# Mutating an antibody Fv against a Cro/C1-type helix-turn-helix protein

The target is a Cro/C1-type helix-turn-helix DNA-binding protein from Flavobacteriales.

Target sequence: MSVFGFESEFFIRISNLFVSMTEANRKIVEFIRDEWVVPLNNNSKFAVDHNIDEKTVRRIRDDETYQIALLTIMRICHGKNITLANFFKMVGI

Starting Fv, with the heavy chain (HC) and light chain (LC) each numbered sequentially: VH: QVQLQQSAAELARPGASVKMSCKASGYTFTNYLMHWIKQRPGQGLEWIGYIDPETGDTEYNQKFRDKTTLTADKSSSTAYMQLSSLTSEDSAVYYCARSFQELPYINYWGQGTLVTVSA VL: QAVVTQESALTTSPGETVTLTCRSSTGAVTDDNYANWVQEKPDHLFTGLIGGTNYRMPGVPARFSGSLIGDKAALTITGAQTEDEAIYFCALWYSNHFVFGGGTKLTVL

Predicted starting complex, target first:
């Protein structure tokens, strides 16, 4: 295997991992949007109840490229009084 | 805003087959399981099975495994249930219901499809 | 084959607290049975209330709560209202399939 072959496969593997992490993050955002944000239909109240910015709630709802930070997930789970482990099972990851 | 819209009532003869639909809207269809439940008049509820629309994977109640086929079409966000070799015991209302993928929490139900099997 | 048993009927009054129970023929109900509670109102209108013993679905009034009491799953309505008159089913998960109870008809007078 040539040096060029190794470097190309390495970049492909890293790119596939990044895409997979991005897809998992989107599944998390879609779950929060579809299960909690949309049914409540009140971005300001959701933000207050979960100790996050209303701008973040709007991104969850409206921004199809938004990637959510772990701290934001933890704050939402805290406000819902559910464990992070149980939350990931709800999402299916 | 989540809606599960089921197809119209079916009238069928013994030995025939029927295929009913459940069209989902207001959420990402492939992120949830779709269950099917039978209700006969004066009887309780019987769980038929589920399908994972993302993978096509199914699980069936043993009682219904030879009776039913569950399918899903990602492009139309529609789940289907086919009942074969109909008998009078198949006369019932059939519901679709959505659950989480890894935890069996059911939260939204369709309005039901009435199937009547008569000679 | 598991059998899931519920009270056939219960009567309560507005403002009272009422508890519906759900028993398994196989033994004590645990969190591994992921007890679900579903409300049926007239004309086959089904609404999921509780999943996984105690998770209240979005939009379900706070007066509905789920728990394990002794060997049974329980649905408690704290301060019942006239619109809570309905049939309530529990469903228990057994590794890979659900079994439904026979339903409890709740009358609110």
């Amino acid at each position: 295997m040539s040096v060029f072959g190794f470097e190309s496969e390495f970049f492909i593997r890293i790119s596939n991992l990044f895409v997979s992490m991005t897809e998992a993050n989107r599944k998390i955002v879609e779950f929060i949007r579809d299960e909690w944000v949309v049914p409540l239909n009140n971005n300001s109240k959701f933000a207050v109840d979960h100790n996050i910015d209303e701008k973040t709630v709007r991104r969850i709802r409206d921004d199809e490229t938004y990637q959510i930070a772990l701290l934001t997930i933890m704050r939402i789970c805290h406000g819902k009084n559910i464990t992070l482990a149980n939350f990931f099972k709800m999402v299916g990851i | 805003q989540v809606q599960l819209q089921q197809s119209a009532a079916e009238l069928a003869r013994p030995g025939a087959s029927v295929k009913m639909s459940c069209k989902a809207s207001g959420y990402t269809f492939t992120n949830y399981l779709m269950h099917w439940i039978k209700q006969r008049p004066g009887q309780g509820l019987e769980w038929i099975g589920y399908i994972d629309p993302e993978t096509g994977d199914t699980e069936y109640n043993q009682k219904f495994r030879d009776k039913t086929t569950l399918t899903a079409d990602k492009s139309s966000s529609t789940a289907y249930m086919q009942l074969s070799s109909l008998t009078s015991e198949d006369s019932a209302v059939y519901y679709c219901a959505r659950s989480f993928q890894e935890l069996p929490y059911i939260n939204y139900w369709g309005q039901g499809t009435l199937v009547t099997v008569s000679a | 084959q598991a059998v899931v048993t519920q009270e056939s009927a219960l009567t309560t009054s507005p403002g009272e607290t009422v508890t519906l129970t759900c028993r398994s023929s196989t033994g004590a109900v645990t969190d591994d049975n992921y007890a679900n509670w579903v409300q049926e109102k007239p004309d086959h209108l089904f609404t999921g209330l509780i999943g996984g013993t105690n998770y209240r679905m979005p939009g379900v009034p706070a007066r509905f709560s789920g728990s394990l009491i002794g060997d049974k799953a329980a649905l408690t309505i704290t301060g019942a209202q006239t619109e809570d008159e309905a049939i309530y089913f529990c469903a228990l998960w057994y590794s890979n399939h659900f079994v439904f109870g026979g339903g409890t008809k709740l009358t609110v007078l």

Every structure and binding outcome here comes from computation rather than from an experiment.

## HC L103->M

HC L103, in CDR-H3, rests against target N86, K89 and M90. Does a more flexible methionine suit this spot?

Computed binding stays about level, and the starting design stands. Methionine keeps K89 and M90 but loses N86, suggesting that either hydrophobic side chain can serve here.

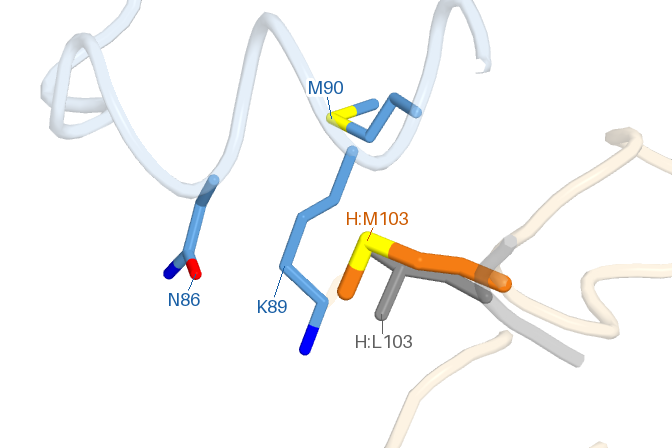
HC L103->M near target N86, K89 and M90, with the old side chain gray, the new one orange and target residues blue. Each close-up shows one of several predicted models, with close polar atoms joined by dashes; the text follows the consensus of the predictions, so the two can differ.

## HC N107->Y

HC N107, also in CDR-H3, only grazes target E35. What happens with the longer reach of tyrosine?

Computed binding hardly moves, so asparagine stays. Tyrosine lies against E35 and hydrogen bonds to it. That glutamate already has a salt bridge with HC R98, so another partner may add little.

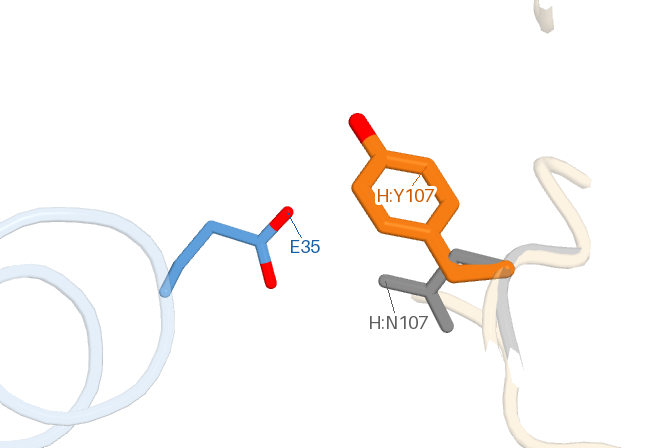
HC N107->Y beside target E35.

## HC Q101->M and HC L103->F

HC Q101 hydrogen bonds to target K27, while HC L103 meets target N86, K89 and M90. How does a more hydrophobic CDR-H3 fare?

Computed binding goes up, making this variant the best design so far. HC M101 trades K27 for target G92. HC F103 keeps leucine's partners and adds a backbone hydrogen bond with K89, which LC Y34 now bonds to as well. The loop may sit more snugly, though neither mutation can be credited alone.

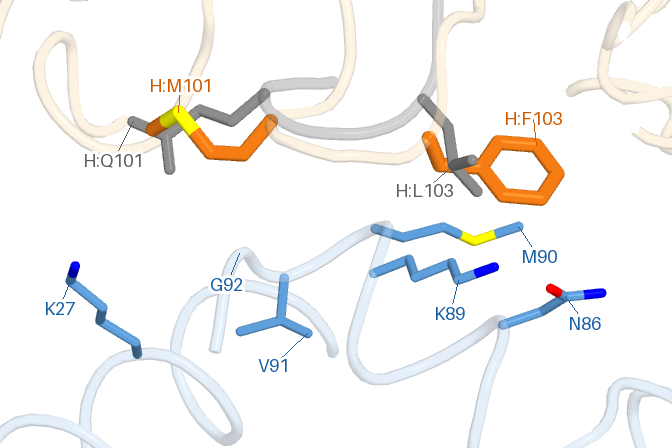
HC Q101->M and HC L103->F with target K27, N86, K89, M90, V91 and G92.

## HC Y32->W and LC Y55->L

HC Y32, in CDR-H1, leans on target E35 and hydrogen bonds to it. LC Y55, in CDR-L2, bonds to target W36 and touches M90. Can tryptophan and leucine stand in?

Computed binding goes down sharply, and the pair is dropped. The complex cannot be modelled reliably, so the new contacts are unknown. Both hydroxyls are gone, but extra bulk at HC 32 or the missing ring at LC 55 could also be responsible.

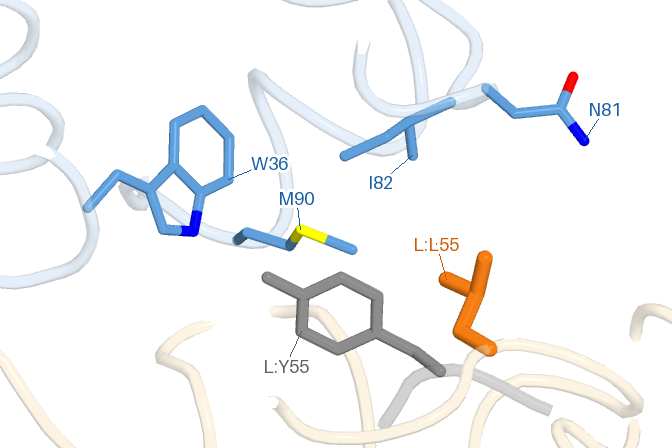
LC Y55->L with target W36, N81, I82 and M90.

## HC N31->Y and LC Y34->E

HC N31, in CDR-H1, hydrogen bonds to target E30, and LC Y34, in CDR-L1, to target K89. What comes of a ring near the glutamate and an acid near the lysine?

Computed binding goes down steeply, and neither mutation is kept. With no trustworthy placement of the antibody, the cause is open. Tyrosine might crowd the target helix, or glutamate might bury its charge without reaching K89.

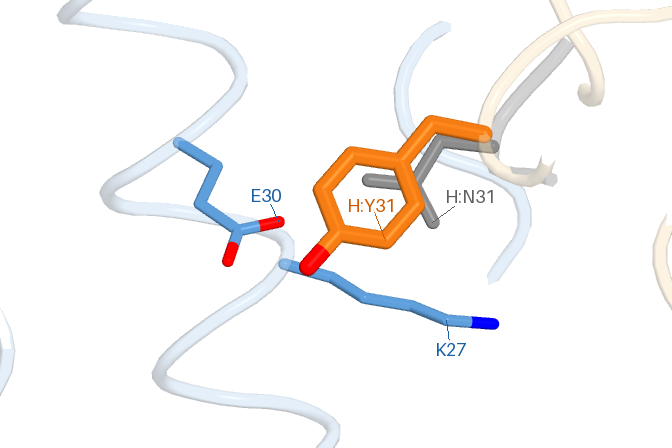
HC N31->Y near target K27 and E30, with the variant laid onto the earlier design's pose.

## HC Y27->L

HC Y27, in CDR-H1, just brushes target D34. Does its ring matter?

The variant leaves computed binding about where it was, and tyrosine remains. Leucine finds no lasting partner on the target, so the original touch probably contributes little.

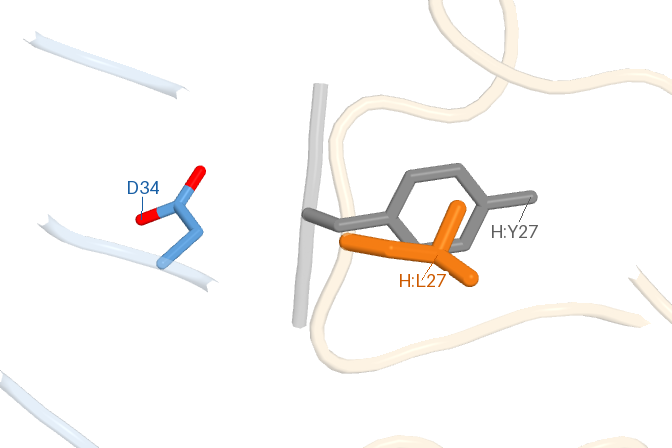
HC Y27->L near target D34.

## HC T28->R and HC F103->E

HC T28, in CDR-H1, lightly touches target E30, R33 and D34, while HC F103 covers target N86, K89 and M90. What do two charged replacements bring?

Computed binding goes down, and the variant is set aside. HC R28 forms a salt bridge with E30 but approaches the like-charged R33. HC E103 still touches K89 and M90 without forming a salt bridge, and the hydrogen bonds from CDR-H3 and LC Y34 to K89 disappear. Repulsion at R33 and an acid against hydrophobic M90 are both plausible costs.

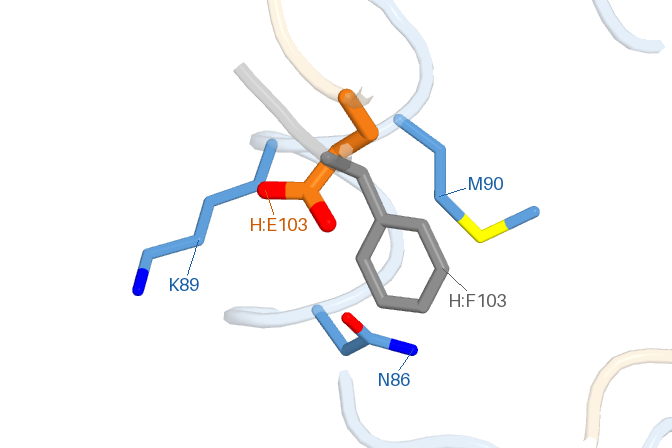
HC F103->E with target N86, K89 and M90.

## HC N31->S and HC M101->G

HC N31 bonds to target E30, and HC M101 lies against target G92. What follows when both shrink?

There is a large drop in computed binding, so both residues stay. The prediction yields no dependable arrangement of the complex. Glycine removes a side chain and may loosen CDR-H3, while serine may fall short of E30; this variant cannot separate the two.

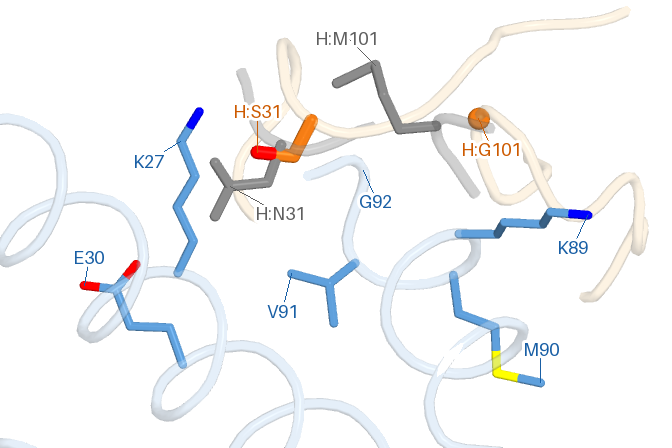
HC N31->S and HC M101->G with target K27, E30, K89, M90, V91 and G92.

## HC F100->L and LC Y34->E

HC F100, in CDR-H3, sits among target F31, E35 and M90, and LC Y34 bonds to target K89. How do leucine and glutamate compare with these rings?

Computed binding goes far down, and the variant is discarded. Its docking is too uncertain to read. Leucine may underfill the space between the target's helices, but LC Y34->E has now appeared in two steep declines and is also a suspect.

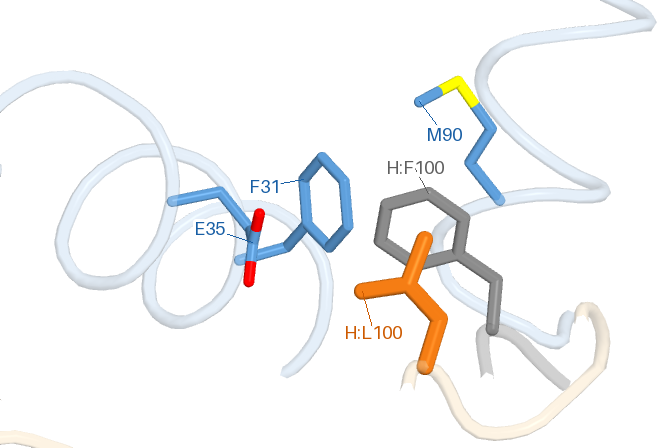
HC F100->L with target F31, E35 and M90.

## HC E102->W and LC P58->N

HC E102 touches target K89, and their backbones share a hydrogen bond. LC P58, by CDR-L2, skims target E35, W36 and P39. What do tryptophan and asparagine make of these positions?

Computed binding is essentially unchanged, and neither is adopted. HC W102 keeps the backbone bond and reaches target G92. LC N58 bonds to the backbone of E35, while LC Y55 switches its hydrogen bond from W36 to target N86. The gains may be small or may cancel against that shift.

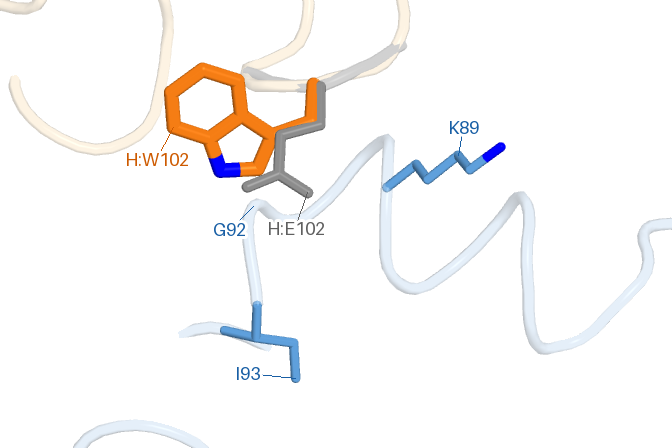
HC E102->W with target K89, G92 and I93.

## HC Y32->R and HC E102->G

HC Y32 hydrogen bonds to target E35, and HC E102 meets target K89 through both contact and a backbone bond. What if one gains a positive charge and the other loses its side chain?

Computed binding goes up, and this becomes the best design so far. HC R32 forms a salt bridge with E35 and lies against target F31, while HC G102 retains the backbone bond. Arginine's charge and long stem seem well matched to an acid beside an aromatic ring, although losing the glutamate may also help.

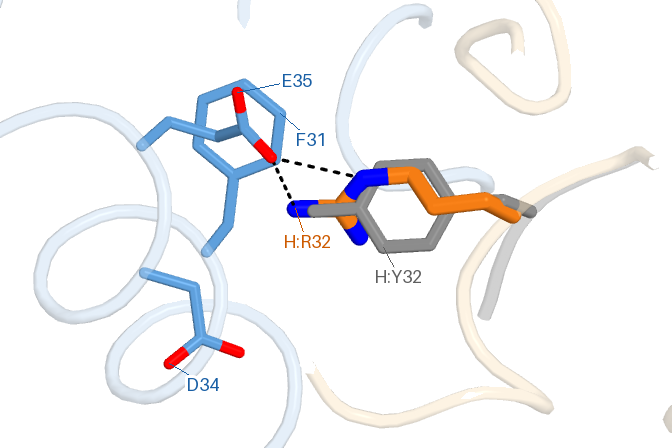
HC Y32->R with target F31, D34 and E35.

## LC Y55->F and LC P58->R

LC Y55 bonds to target W36 and rests on I82 and M90, while LC P58 is in faint contact with target E35 and W36. What does removing the hydroxyl and adding a charge do?

Computed binding holds steady, and the light chain stays as it was. LC F55 keeps I82 and M90, and LC R58 settles against target P39 without a salt bridge. The ring at LC 55 seems to matter more than its hydroxyl, unless arginine masks a loss.

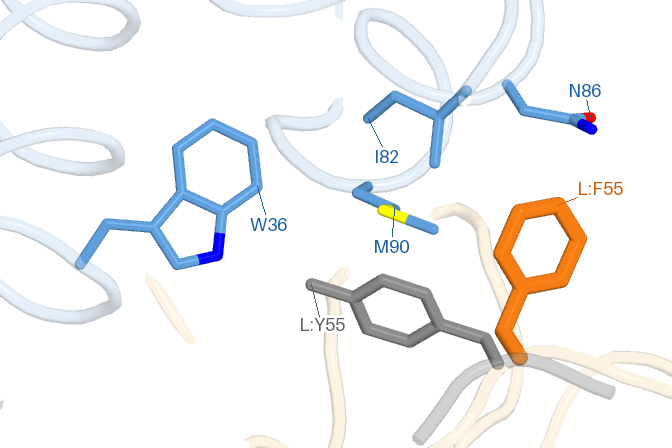
LC Y55->F with target W36, I82, N86 and M90.

## HC N31->S

HC N31 still hydrogen bonds to target E30. What does serine do on its own?

Little changes in computed binding, and asparagine is retained. Serine loses the bond and only grazes target V91, so that bond appears dispensable. This points toward HC M101->G, or the combination, in the earlier decline, though the surrounding design has since changed.

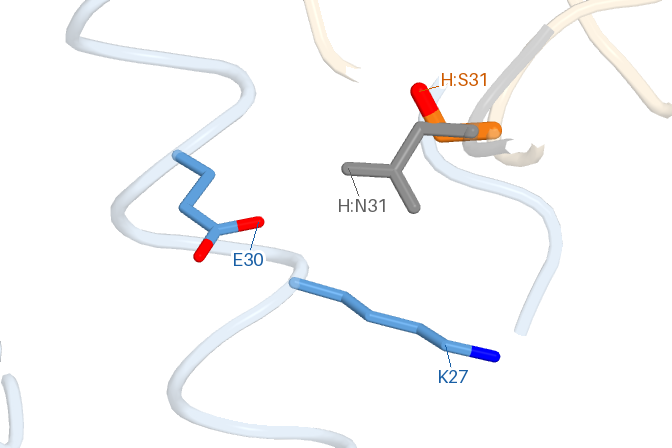
HC N31->S near target K27 and E30.

## HC G102->M

HC G102 holds target K89 through a backbone hydrogen bond alone. Does a side chain make a difference?

Computed binding comes out much the same, so glycine stays. Methionine keeps the bond and touches target K89, G92 and I93. As with tryptophan, extra contact here seems to count for little.

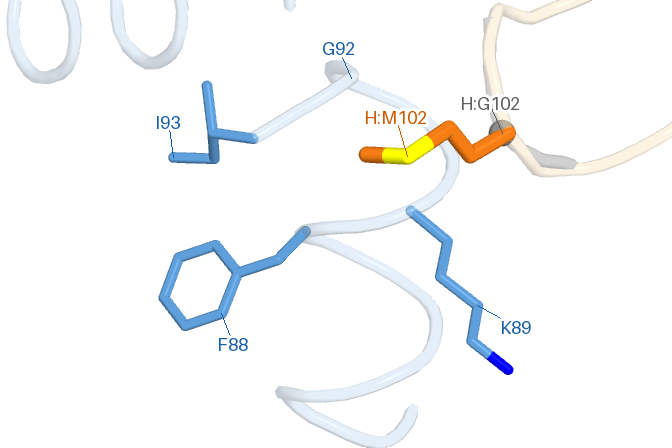
HC G102->M with target F88, K89, G92 and I93.

## HC T28->D and HC F103->I

HC T28 hydrogen bonds to target R33 and, through backbone, to D34. HC F103 lies over target N86, K89 and M90. How do aspartate and a branched isoleucine perform?

Computed binding goes down, and both are left behind. HC I103 keeps the ring's partners, but HC D28 has no stable contact, and neighboring HC Y27 and N31 lose target D34 and E30. Repulsion from those two acids could explain the retreat of CDR-H1, though isoleucine may share the cost.

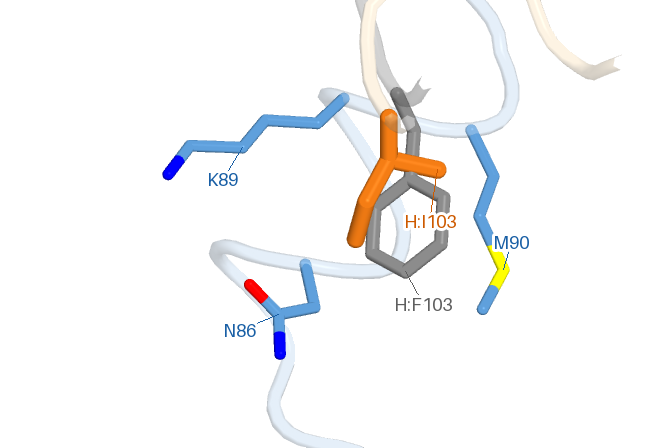
HC F103->I with target N86, K89 and M90.

## HC F103->L

HC F103 still contacts target N86, K89 and M90. What happens when the original leucine returns?

Computed binding goes up, giving a new best design so far. Leucine keeps K89 and M90, HC Y105 joins it at M90, and HC T28 gains a hydrogen bond to target E30. The N86 contact and the backbone bond from HC G102 to K89 are lost. The smaller side chain may let the antibody settle differently, and the earlier gain may owe more to HC M101 than to phenylalanine.

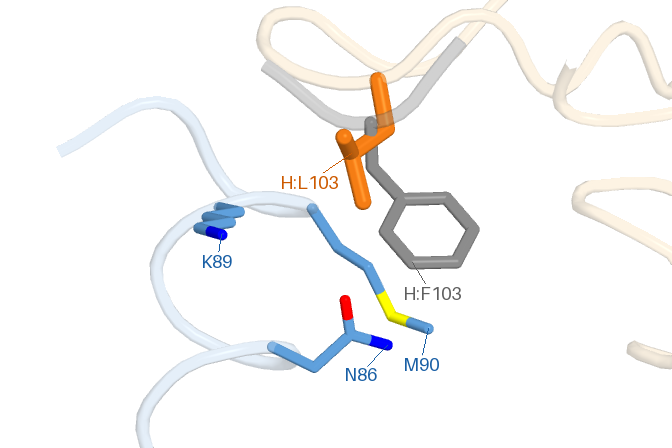
HC F103->L with target N86, K89 and M90.

## HC Y27->H and HC L103->M

HC Y27 rests against target D34, and HC L103 against target K89 and M90. What do histidine and methionine do together?

Computed binding goes down heavily, and the variant is not kept. No reliable complex emerges, and the earlier contacts do not explain why, since each position has tolerated a single mutation. Histidine might disturb the shape of CDR-H1, or methionine might fit this later design less well.

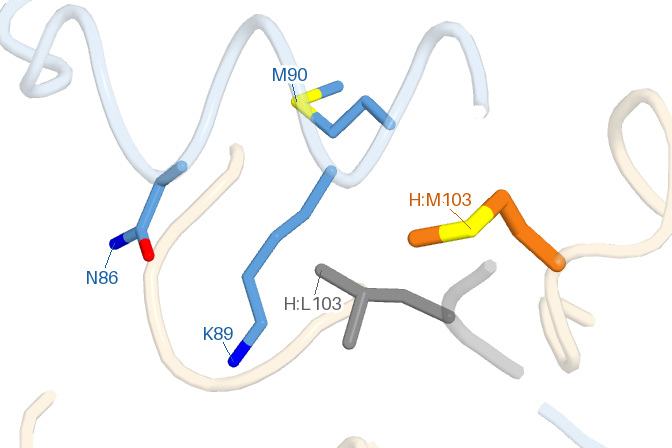
HC L103->M with target N86, K89 and M90.

## The final design and what the target favors

The best design overall carries HC Y32->R, HC Q101->M and HC E102->G, with leucine restored at HC 103. Its computed binding is far above that of the start, and its interface is predicted with confidence.

Final sequence: VH: QVQLQQSAAELARPGASVKMSCKASGYTFTNRLMHWIKQRPGQGLEWIGYIDPETGDTEYNQKFRDKTTLTADKSSSTAYMQLSSLTSEDSAVYYCARSFMGLPYINYWGQGTLVTVSA VL: QAVVTQESALTTSPGETVTLTCRSSTGAVTDDNYANWVQEKPDHLFTGLIGGTNYRMPGVPARFSGSLIGDKAALTITGAQTEDEAIYFCALWYSNHFVFGGGTKLTVL

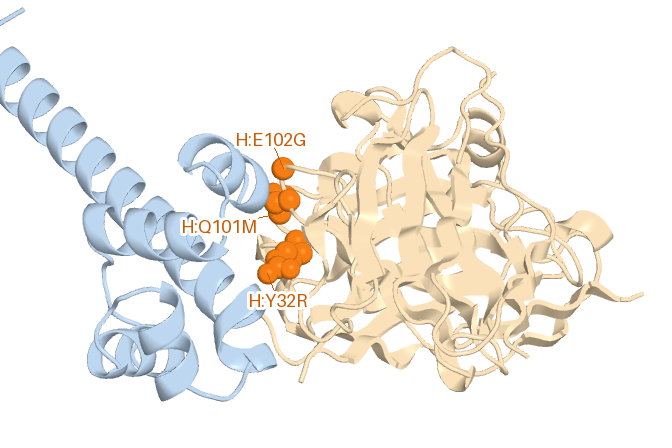
The whole final complex, with the target pale blue, the binder pale orange and the side chains that differ from the start as orange spheres.

The predictions favor positive charge at target E35, supplied by HC R32 and R98, next to hydrophobic cover for target F31 and M90. That cover comes from the rings of HC F100, HC Y105 and LC Y55, together with HC L103, where leucine outdoes phenylalanine. Methionine at HC 101 suits target G92, while HC 102 accepts small or large side chains. Facing the mixed charges of target E30, R33 and D34, the small, neutral HC T28 is preferred.

The predictions argue against charge at HC 28, glutamate at HC 103 or LC 34, glycine at HC 101, tryptophan at HC 32, histidine at HC 27, tyrosine at HC 31, and removing the rings at HC 100 or LC 55. Each of these appears only alongside another mutation, so its individual cost remains uncertain.